The target was a bacterial methylmalonyl-CoA epimerase.

Target sequence: MAFKTICVDHVGIACAGTLEEAAKIYTEVLGLKATGTEEVKEQGVATVFVPCGETLIELLVDITENNDGPIGKYIAKNGPGIQHMALRVDDIKAAIADLTEAGVRMIDKAPRNGAGQMKIAFIHPKSAGLLLELCQPAATYKD

Starting binder sequence: NPLTDRELLQRVYYLARRILHALGIDFSKFMKRVVAQVDEDMSRLERAELMVKILKEVLEEARQ

Predicted structure:
């Protein structure tokens, strides 16, 4: 294989309300620490990062005016819950190429920028059984 | 088997992430500092060294 899958990097959870409201059970009851936030206005999403052991919980809220961004749409259809899971790979460009050749249905056919300074690409749920993200830290990415 | 530069870089990323998460320090801000200083011409080894350098700076700031 031209790449290695390293681990579950993070789990993205679609949450209603504000980031503060979404984080409350994790920080006040489960004793975890929220370690930062990020807004991606172009995607209509705000994120709070909650590390848990080796993986990261990403709590995601809709920040569009009409709750009609990807997180709002997910919640309207499914309710709050796990919206995606991300696998960290050591070479996302090679991973996309190998998966595409293997007939895997890719939502993203090339790496794009994601939260947390990542290069990302989504696999279609029809192929993966869920919305599955591949990610690689941007600082480790060489064209 | 010798450790490849690609494996070294991934392990340095992993170690920085583990340390900063365990300390409750904002890892996303750390990675923004790293990315801002990465040059396209930098080798994987140079990028690993940069991560270690910035990690040291962040840890020192947290002790102040």
């Amino acid at each position: 294989m031209a790449f290695k899958t390293i681990c579950v990097d993070h789990v993205g959870i679609a949450c209603a309300g504000t980031l503060e409201e979404a984080a409350k059970i994790y920080t006040e009851v489960l004793g975890l620490k929220a370690t930062g936030t990020e807004e991606v206005k172009e995607q209509g999403v705000a994120t709070v990062f909650v590390p848990c052991g080796e993986t990261l919980i990403e709590l995601l809220v809709d920040i569009t005016e009409n709750n009609d961004g990807p997180i709002g749409k997910y919640i309207a259809k499914n309710g709050p819950g796990i919206q995606h899971m991300a696998l960290r790979v050591d070479d996302i460009k090679a991973a996309i190429a190998d998966l595409t050749e293997a007939g895997v249905r890719m939502i993203d056919k090339a790496p794009r920028n994601g939260a947390g300074q990542m290069k990302i690409a989504f696999i279609h749920p029809k192929s993966a059984g869920l919305l599955l993200e591949l990610c690689q830290p941007a600082a480790t990415y060489k064209d | 088997n010798p450790l490849t530069d690609r494996e070294l870089l991934q392990r340095v990323y992993y170690l920085a992430r583990r340390i900063l998460h365990a300390l409750g320090i904002d890892f996303s801000k750390f990675m923004k500092r790293v990315v801002a200083q990465v040059d396209e011409d930098m080798s994987r080894l140079e990028r690993a060294e940069l991560m270690v350098k910035i990690l040291k700076e962040v840890l020192e700031e947290a002790r102040q």

All structures and all shifts in binding described here were computed, and none was checked by experiment.

The first variant put aspartate in place of Arg18, a residue in the binder's first helix that lay against the target's Glu54 and formed a salt bridge with it. It was predicted to bind worse than the starting design, which remained the reference, the best design so far and the basis for the next edit. No reliable bound structure emerged, but the edit probably turned attraction to Glu54 into repulsion.

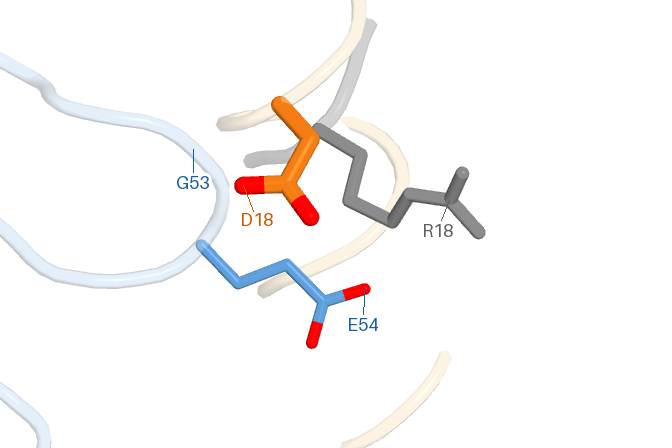
Aspartate in place of Arg18 near the target's Gly53 and Glu54, with the old side chain gray, the new one orange and target residues blue. The close-ups each come from a single predicted structure, whose polar contacts are dashed; a bond that most other predictions lack is treated as absent in the text.

Next came lysine in place of Arg17. This first-helix arginine made a salt bridge and a backbone hydrogen bond with the target's Asp9, close to the target's like-charged Arg88. The modelled interaction got weaker, and the binder's placement was uncertain. Since lysine kept the charge, the site may depend on arginine's reach and its flat, hydrogen-bonding tip.

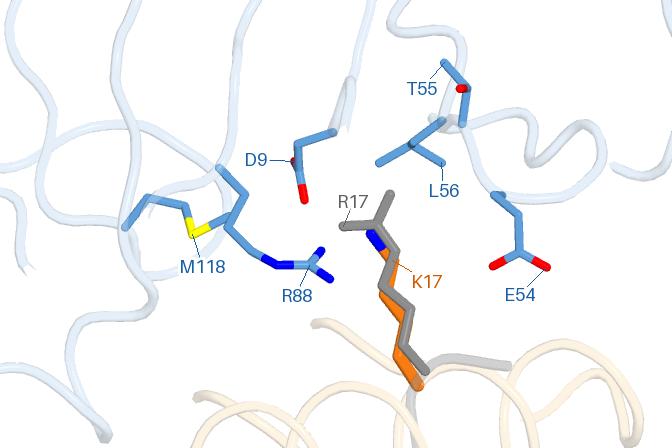
Lysine in place of Arg17, with target residues including Asp9, Glu54 and Arg88.

Alanine in place of Leu9 shortened a first-helix side chain that rested on the target's Thr140. Predicted binding was about the same, and the edit was not kept. Alanine still reached Thr140, while nearby contacts shifted: the binder's Gln10 gained hydrogen bonds to the target backbone, and its Tyr14 lost one to the target's Glu54. Leucine's bulk seemed dispensable.

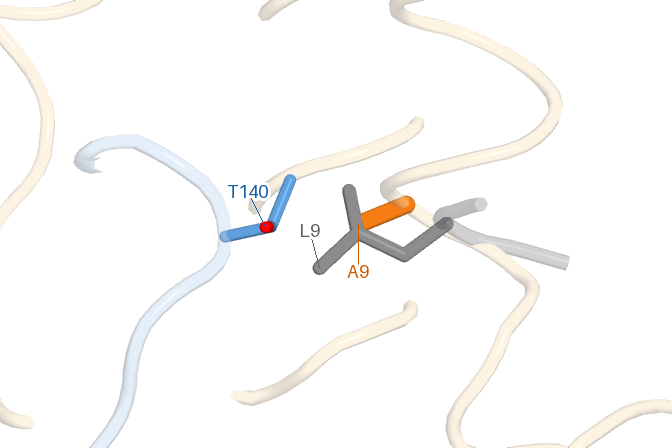
Alanine in place of Leu9, beside the target's Thr140.

One position along, arginine went in place of Gln10, which touched the target's Ile6 and Asp90. This variant was predicted to bind worse and gave no dependable structure to inspect. A positive charge might suit Asp90, but it may have been poorly accommodated near the target's nonpolar Ile6 and positive Arg88.

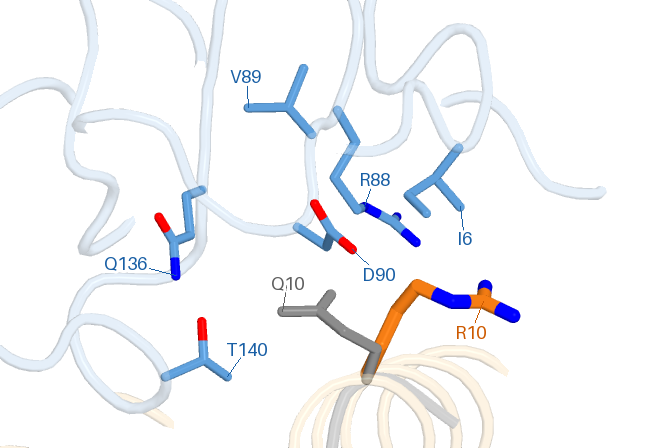
Arginine in place of Gln10, with target residues including Ile6, Arg88 and Asp90.

In the binder's second helix, glutamine in place of Val35 changed a residue that sat against the target's Ala139. The modelled interaction weakened. The new contacts could not be established, though a flexible polar side chain is plausibly a poorer partner than valine for alanine's methyl group.

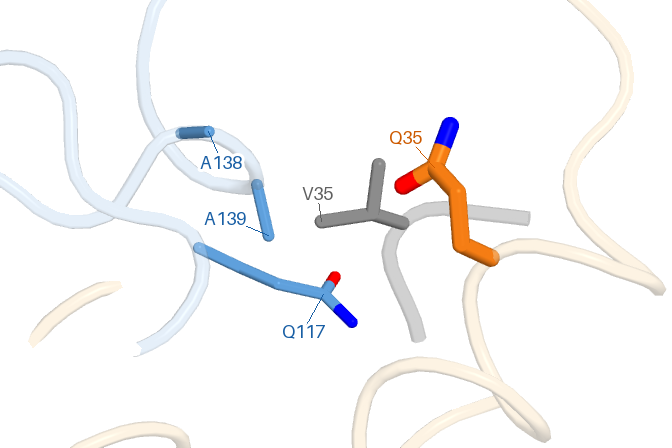
Glutamine in place of Val35, near the target's Gln117, Ala138 and Ala139.

Another second-helix variant had asparagine in place of Ser28, which only grazed the target's Glu38, Phe49, Gly116 and Gln117. It was predicted to bind far better and became the reference. Asn28 hydrogen-bonded to Glu38 and settled against Phe49. The longer amide side chain apparently spanned a gap that serine could not, supplying both polar and packing contact.

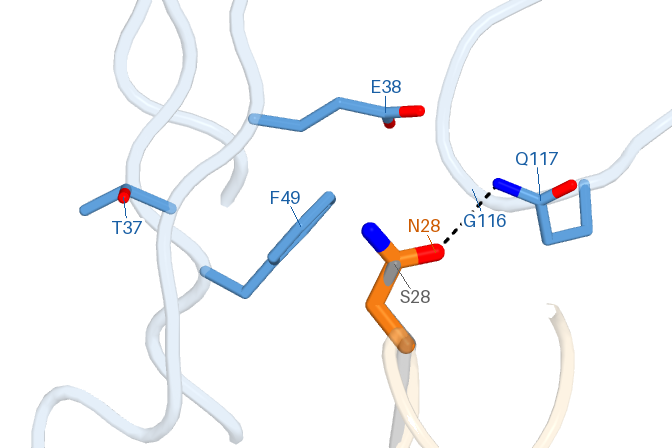
Asparagine in place of Ser28, with target residues including Glu38, Phe49 and Gln117.

Isoleucine in place of Arg47 altered the binder's third helix. The arginine hydrogen-bonded to the target backbone at Ala139 and Tyr141 and lay along the target's Lys142, despite their like charges. The modelled interaction got much weaker. Isoleucine merely brushed Ala139, and several first-helix contacts rearranged. The likely cost was the loss of those hydrogen bonds, which a hydrocarbon side chain cannot make.

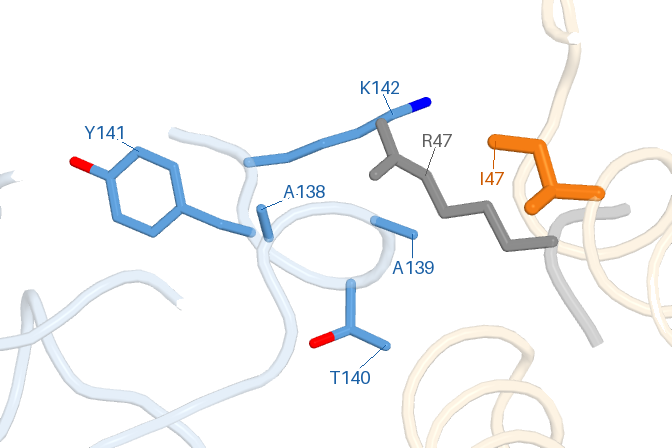
Isoleucine in place of Arg47, beside the target's stretch from Ala138 to Lys142.

Back in the first helix, histidine went in place of Arg6, which in the reference touched the target's Asp90 and paired with its charge. Predicted binding hardly moved, so arginine stayed. Histidine remained against Asp90 and hydrogen-bonded to its backbone, perhaps making up for the missing salt bridge.

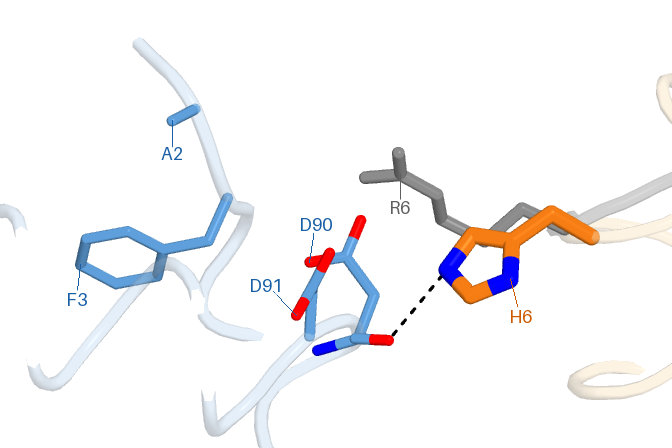
Histidine in place of Arg6, with target residues including Asp90 and Asp91.

Threonine in place of Lys32 changed a second-helix residue that leaned on the target's Gln117. The variant was predicted to bind far worse. Threonine made a hydrogen bond to Gln117, and the binder's Val35 also reached that residue, while the binder's Asp26 lost contact with the target's Thr35. These shifts did not readily explain so large a drop. Losing lysine's length or charge, or placing a β-branched residue in a helix, may have contributed.

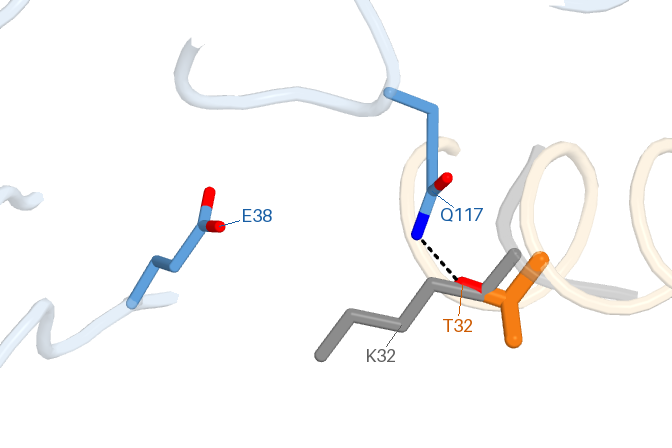
Threonine in place of Lys32, near the target's Glu38 and Gln117.

Phenylalanine was then tried in place of Gln10, whose partner in the reference was the target's Ile6. The modelled interaction got stronger, and this variant, still carrying Asn28, became the reference. The ring kept the Ile6 contact and also met the target's Arg88, Asp90, Gln136, Pro137 and Thr140. Given the earlier result with arginine, the benefit probably came from filling this space with a broad, uncharged surface, and not from size alone.

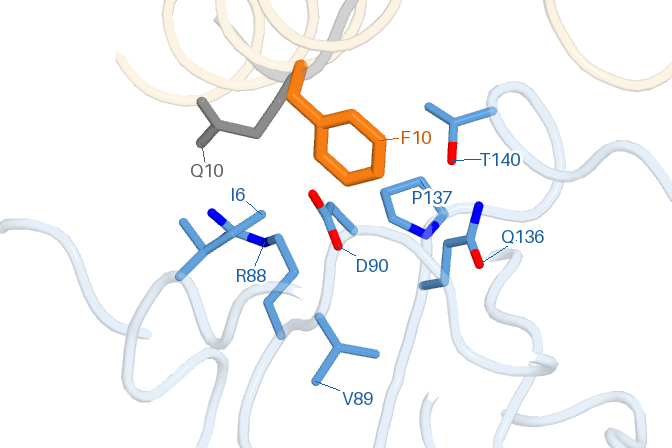
Phenylalanine in place of Gln10, among target residues including Ile6, Arg88, Asp90, Pro137 and Thr140.

In the third helix, aspartate went in place of Arg44, which made only glancing contact with the target's Lys142. This variant was predicted to bind better, and the edit joined Asn28 and Phe10 in the reference. Asp44 formed a salt bridge with Lys142, and that pairing of opposite charges was the likeliest source of the gain. Elsewhere, the binder's Glu7 gained a salt bridge to the target's Lys4, while the binder's Arg6 traded its salt bridges for a backbone hydrogen bond.

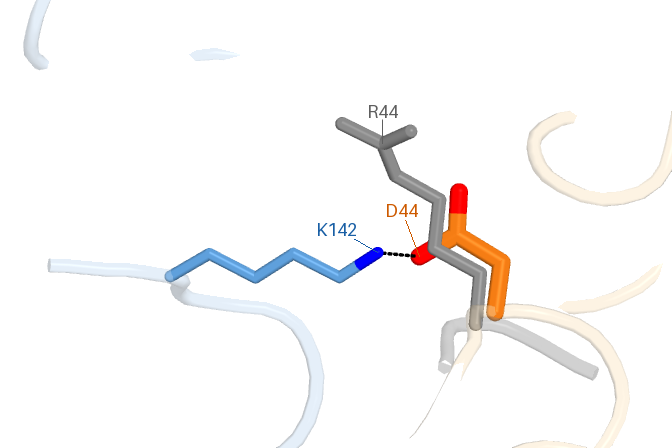
Aspartate in place of Arg44, beside the target's Lys142.

Asparagine in place of Asp26 removed a charge from the loop between the binder's first two helices, where aspartate rested on the target's Thr35. The modelled interaction became weaker. Asparagine only skimmed the target's Thr35 and Gly36. Because the two side chains are so alike in shape, the carboxylate itself may have mattered, perhaps by positioning the loop.

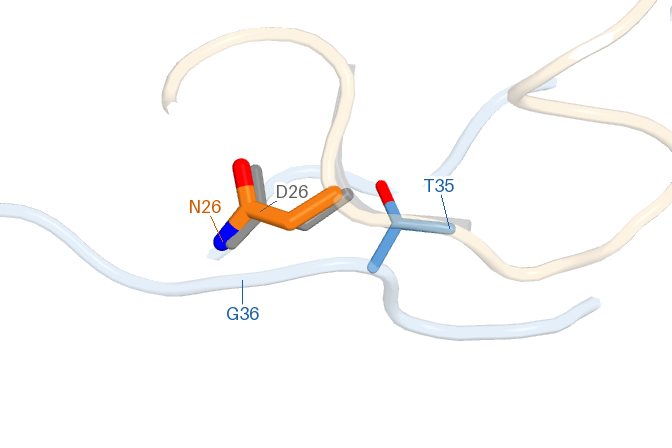
Asparagine in place of Asp26, near the target's Thr35 and Gly36.

In the same loop, serine went in place of Gly24, which scarcely reached the target's Lys33 and Thr35. Predicted binding was essentially unchanged, and the reference stood. Serine's contacts were just as faint, suggesting room for a small side chain but little for it to do.

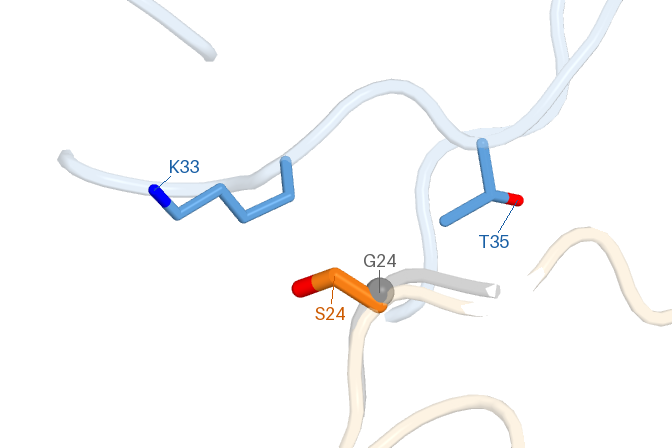
Serine in place of Gly24, near the target's Lys33 and Thr35.

Arginine in place of Gln64 changed the binder's C-terminal residue, which had no lasting contact with the target. The modelled interaction stayed about level, and the edit was left behind. Arginine found no steady partner either, presumably because it was too far from the interface.

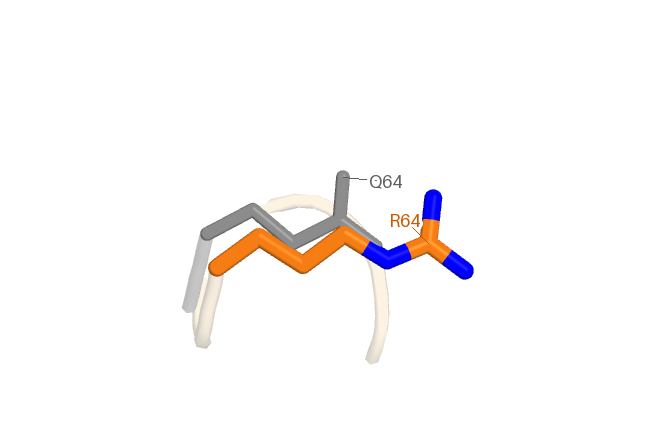
Arginine in place of Gln64, with no target residue near enough to be drawn.

Threonine in place of Asp26 revisited the loop residue that lay against the target's Thr35. The variant was predicted to bind worse. That was despite a new hydrogen bond from threonine to the Thr35 backbone, and a regained one between the binder's Asn28 and the target's Glu38. The contacts did not account for the result, but both neutral replacements pointed toward a role for aspartate's negative charge.

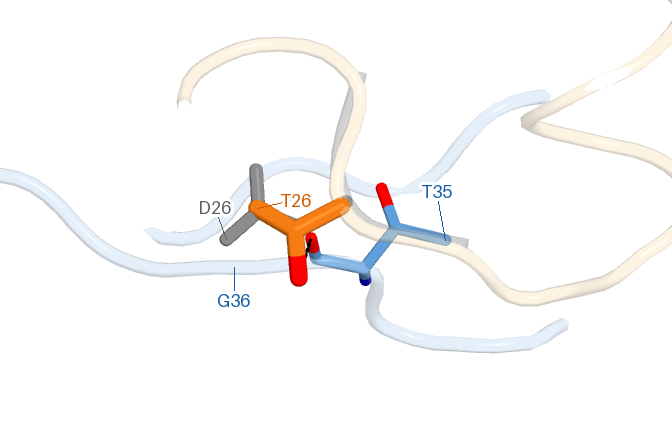
Threonine in place of Asp26, near the target's Thr35 and Gly36.

Glutamate in place of Arg47 reversed the charge of the residue that lay beside the target's Lys142 and bonded to the target backbone at Ala139 and Tyr141. The modelled interaction was far weaker. Glutamate made only marginal contact with the target's Ala139 and Thr140, and no salt bridge to Lys142. Like isoleucine, it could not donate hydrogen bonds to backbone carbonyls, which seemed to matter more here than matching the nearby charge.

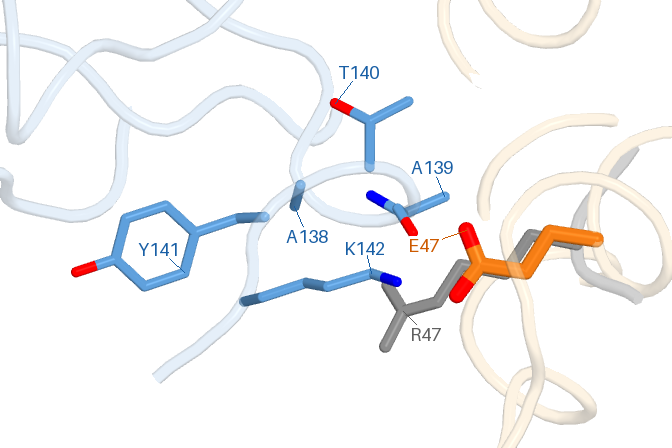
Glutamate in place of Arg47, beside the target's stretch from Ala138 to Lys142.

Valine went in place of Met31, a second-helix residue in contact with the target's Gln117. This variant was predicted to bind worse. Valine still touched Gln117, while the binder's Tyr14 moved from the target's Glu54 to its Arg88, and the binder's Tyr13 lost contact with Arg88. One possible cause was valine's branching close to the backbone, which tends to fit helices poorly.

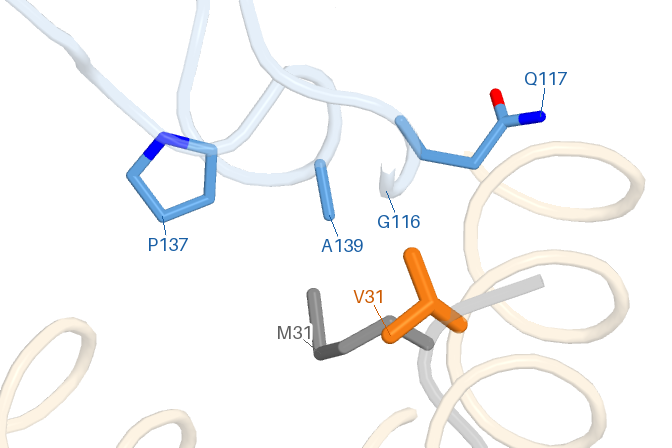
Valine in place of Met31, near the target's Gly116, Gln117, Pro137 and Ala139.

Alanine in place of Met31 cut the same side chain, packed against the target's Gln117, down to a methyl group. Predicted binding was about equal to that of the reference, which kept its methionine. Alanine held the Gln117 contact, and the binder's Tyr14 again left the target's Glu54, this time hydrogen-bonding to its Asp9 and Arg88. Neither shortening the side chain nor losing the Glu54 contact therefore seemed enough to explain valine's result, leaving its branched shape the more plausible cause.

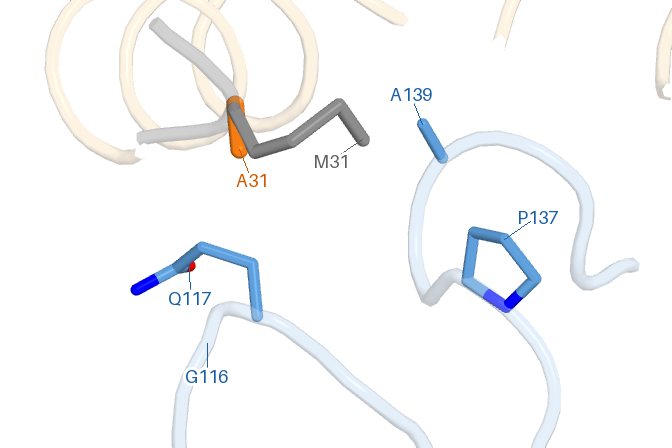
Alanine in place of Met31, near the target's Gly116, Gln117, Pro137 and Ala139.

The best design overall carried phenylalanine in place of Gln10, asparagine in place of Ser28 and aspartate in place of Arg44. It was predicted to bind far better than the starting design, and its interface was modelled with confidence.

Final binder sequence: NPLTDRELLFRVYYLARRILHALGIDFNKFMKRVVAQVDEDMSDLERAELMVKILKEVLEEARQ

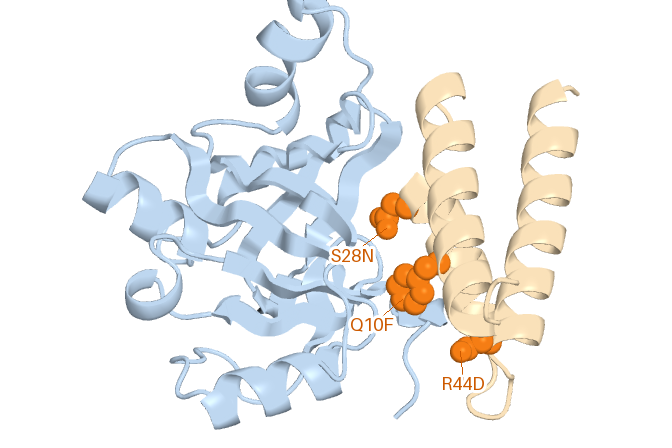
The whole final complex, with the target pale blue, the binder pale orange and the side chains that differ from the start shown as orange spheres.

Along the binder's first helix, the predictions favored an aromatic ring at position 10, set against the target's Ile6, Asp90, Pro137 and Thr140, and arginines at 17 and 18, facing the target's Asp9 and Glu54. In the following loop and second helix, they favored aspartate at 26 by the target's Thr35, lysine at 32 along its Gln117, and a compact nonpolar residue at 35 against its Ala138 and Ala139. Asparagine at binder position 28 gave the largest predicted gain and stayed against the target's Phe49, although its hydrogen bond to the target's Glu38 was absent from the final model. In the third helix, the favored pair was aspartate at 44, to meet the target's Lys142, and arginine at 47, to bond with the neighboring target backbone.

Binder positions 6, 9, 24 and 64 tolerated the edits tried, and position 31 accepted alanine. The predictions argued most strongly against replacing the binder's Arg47 or putting threonine at 32. They also disfavored arginine at 10, lysine at 17, an acid at 18, the neutral replacements at 26, valine at 31 and glutamine at 35.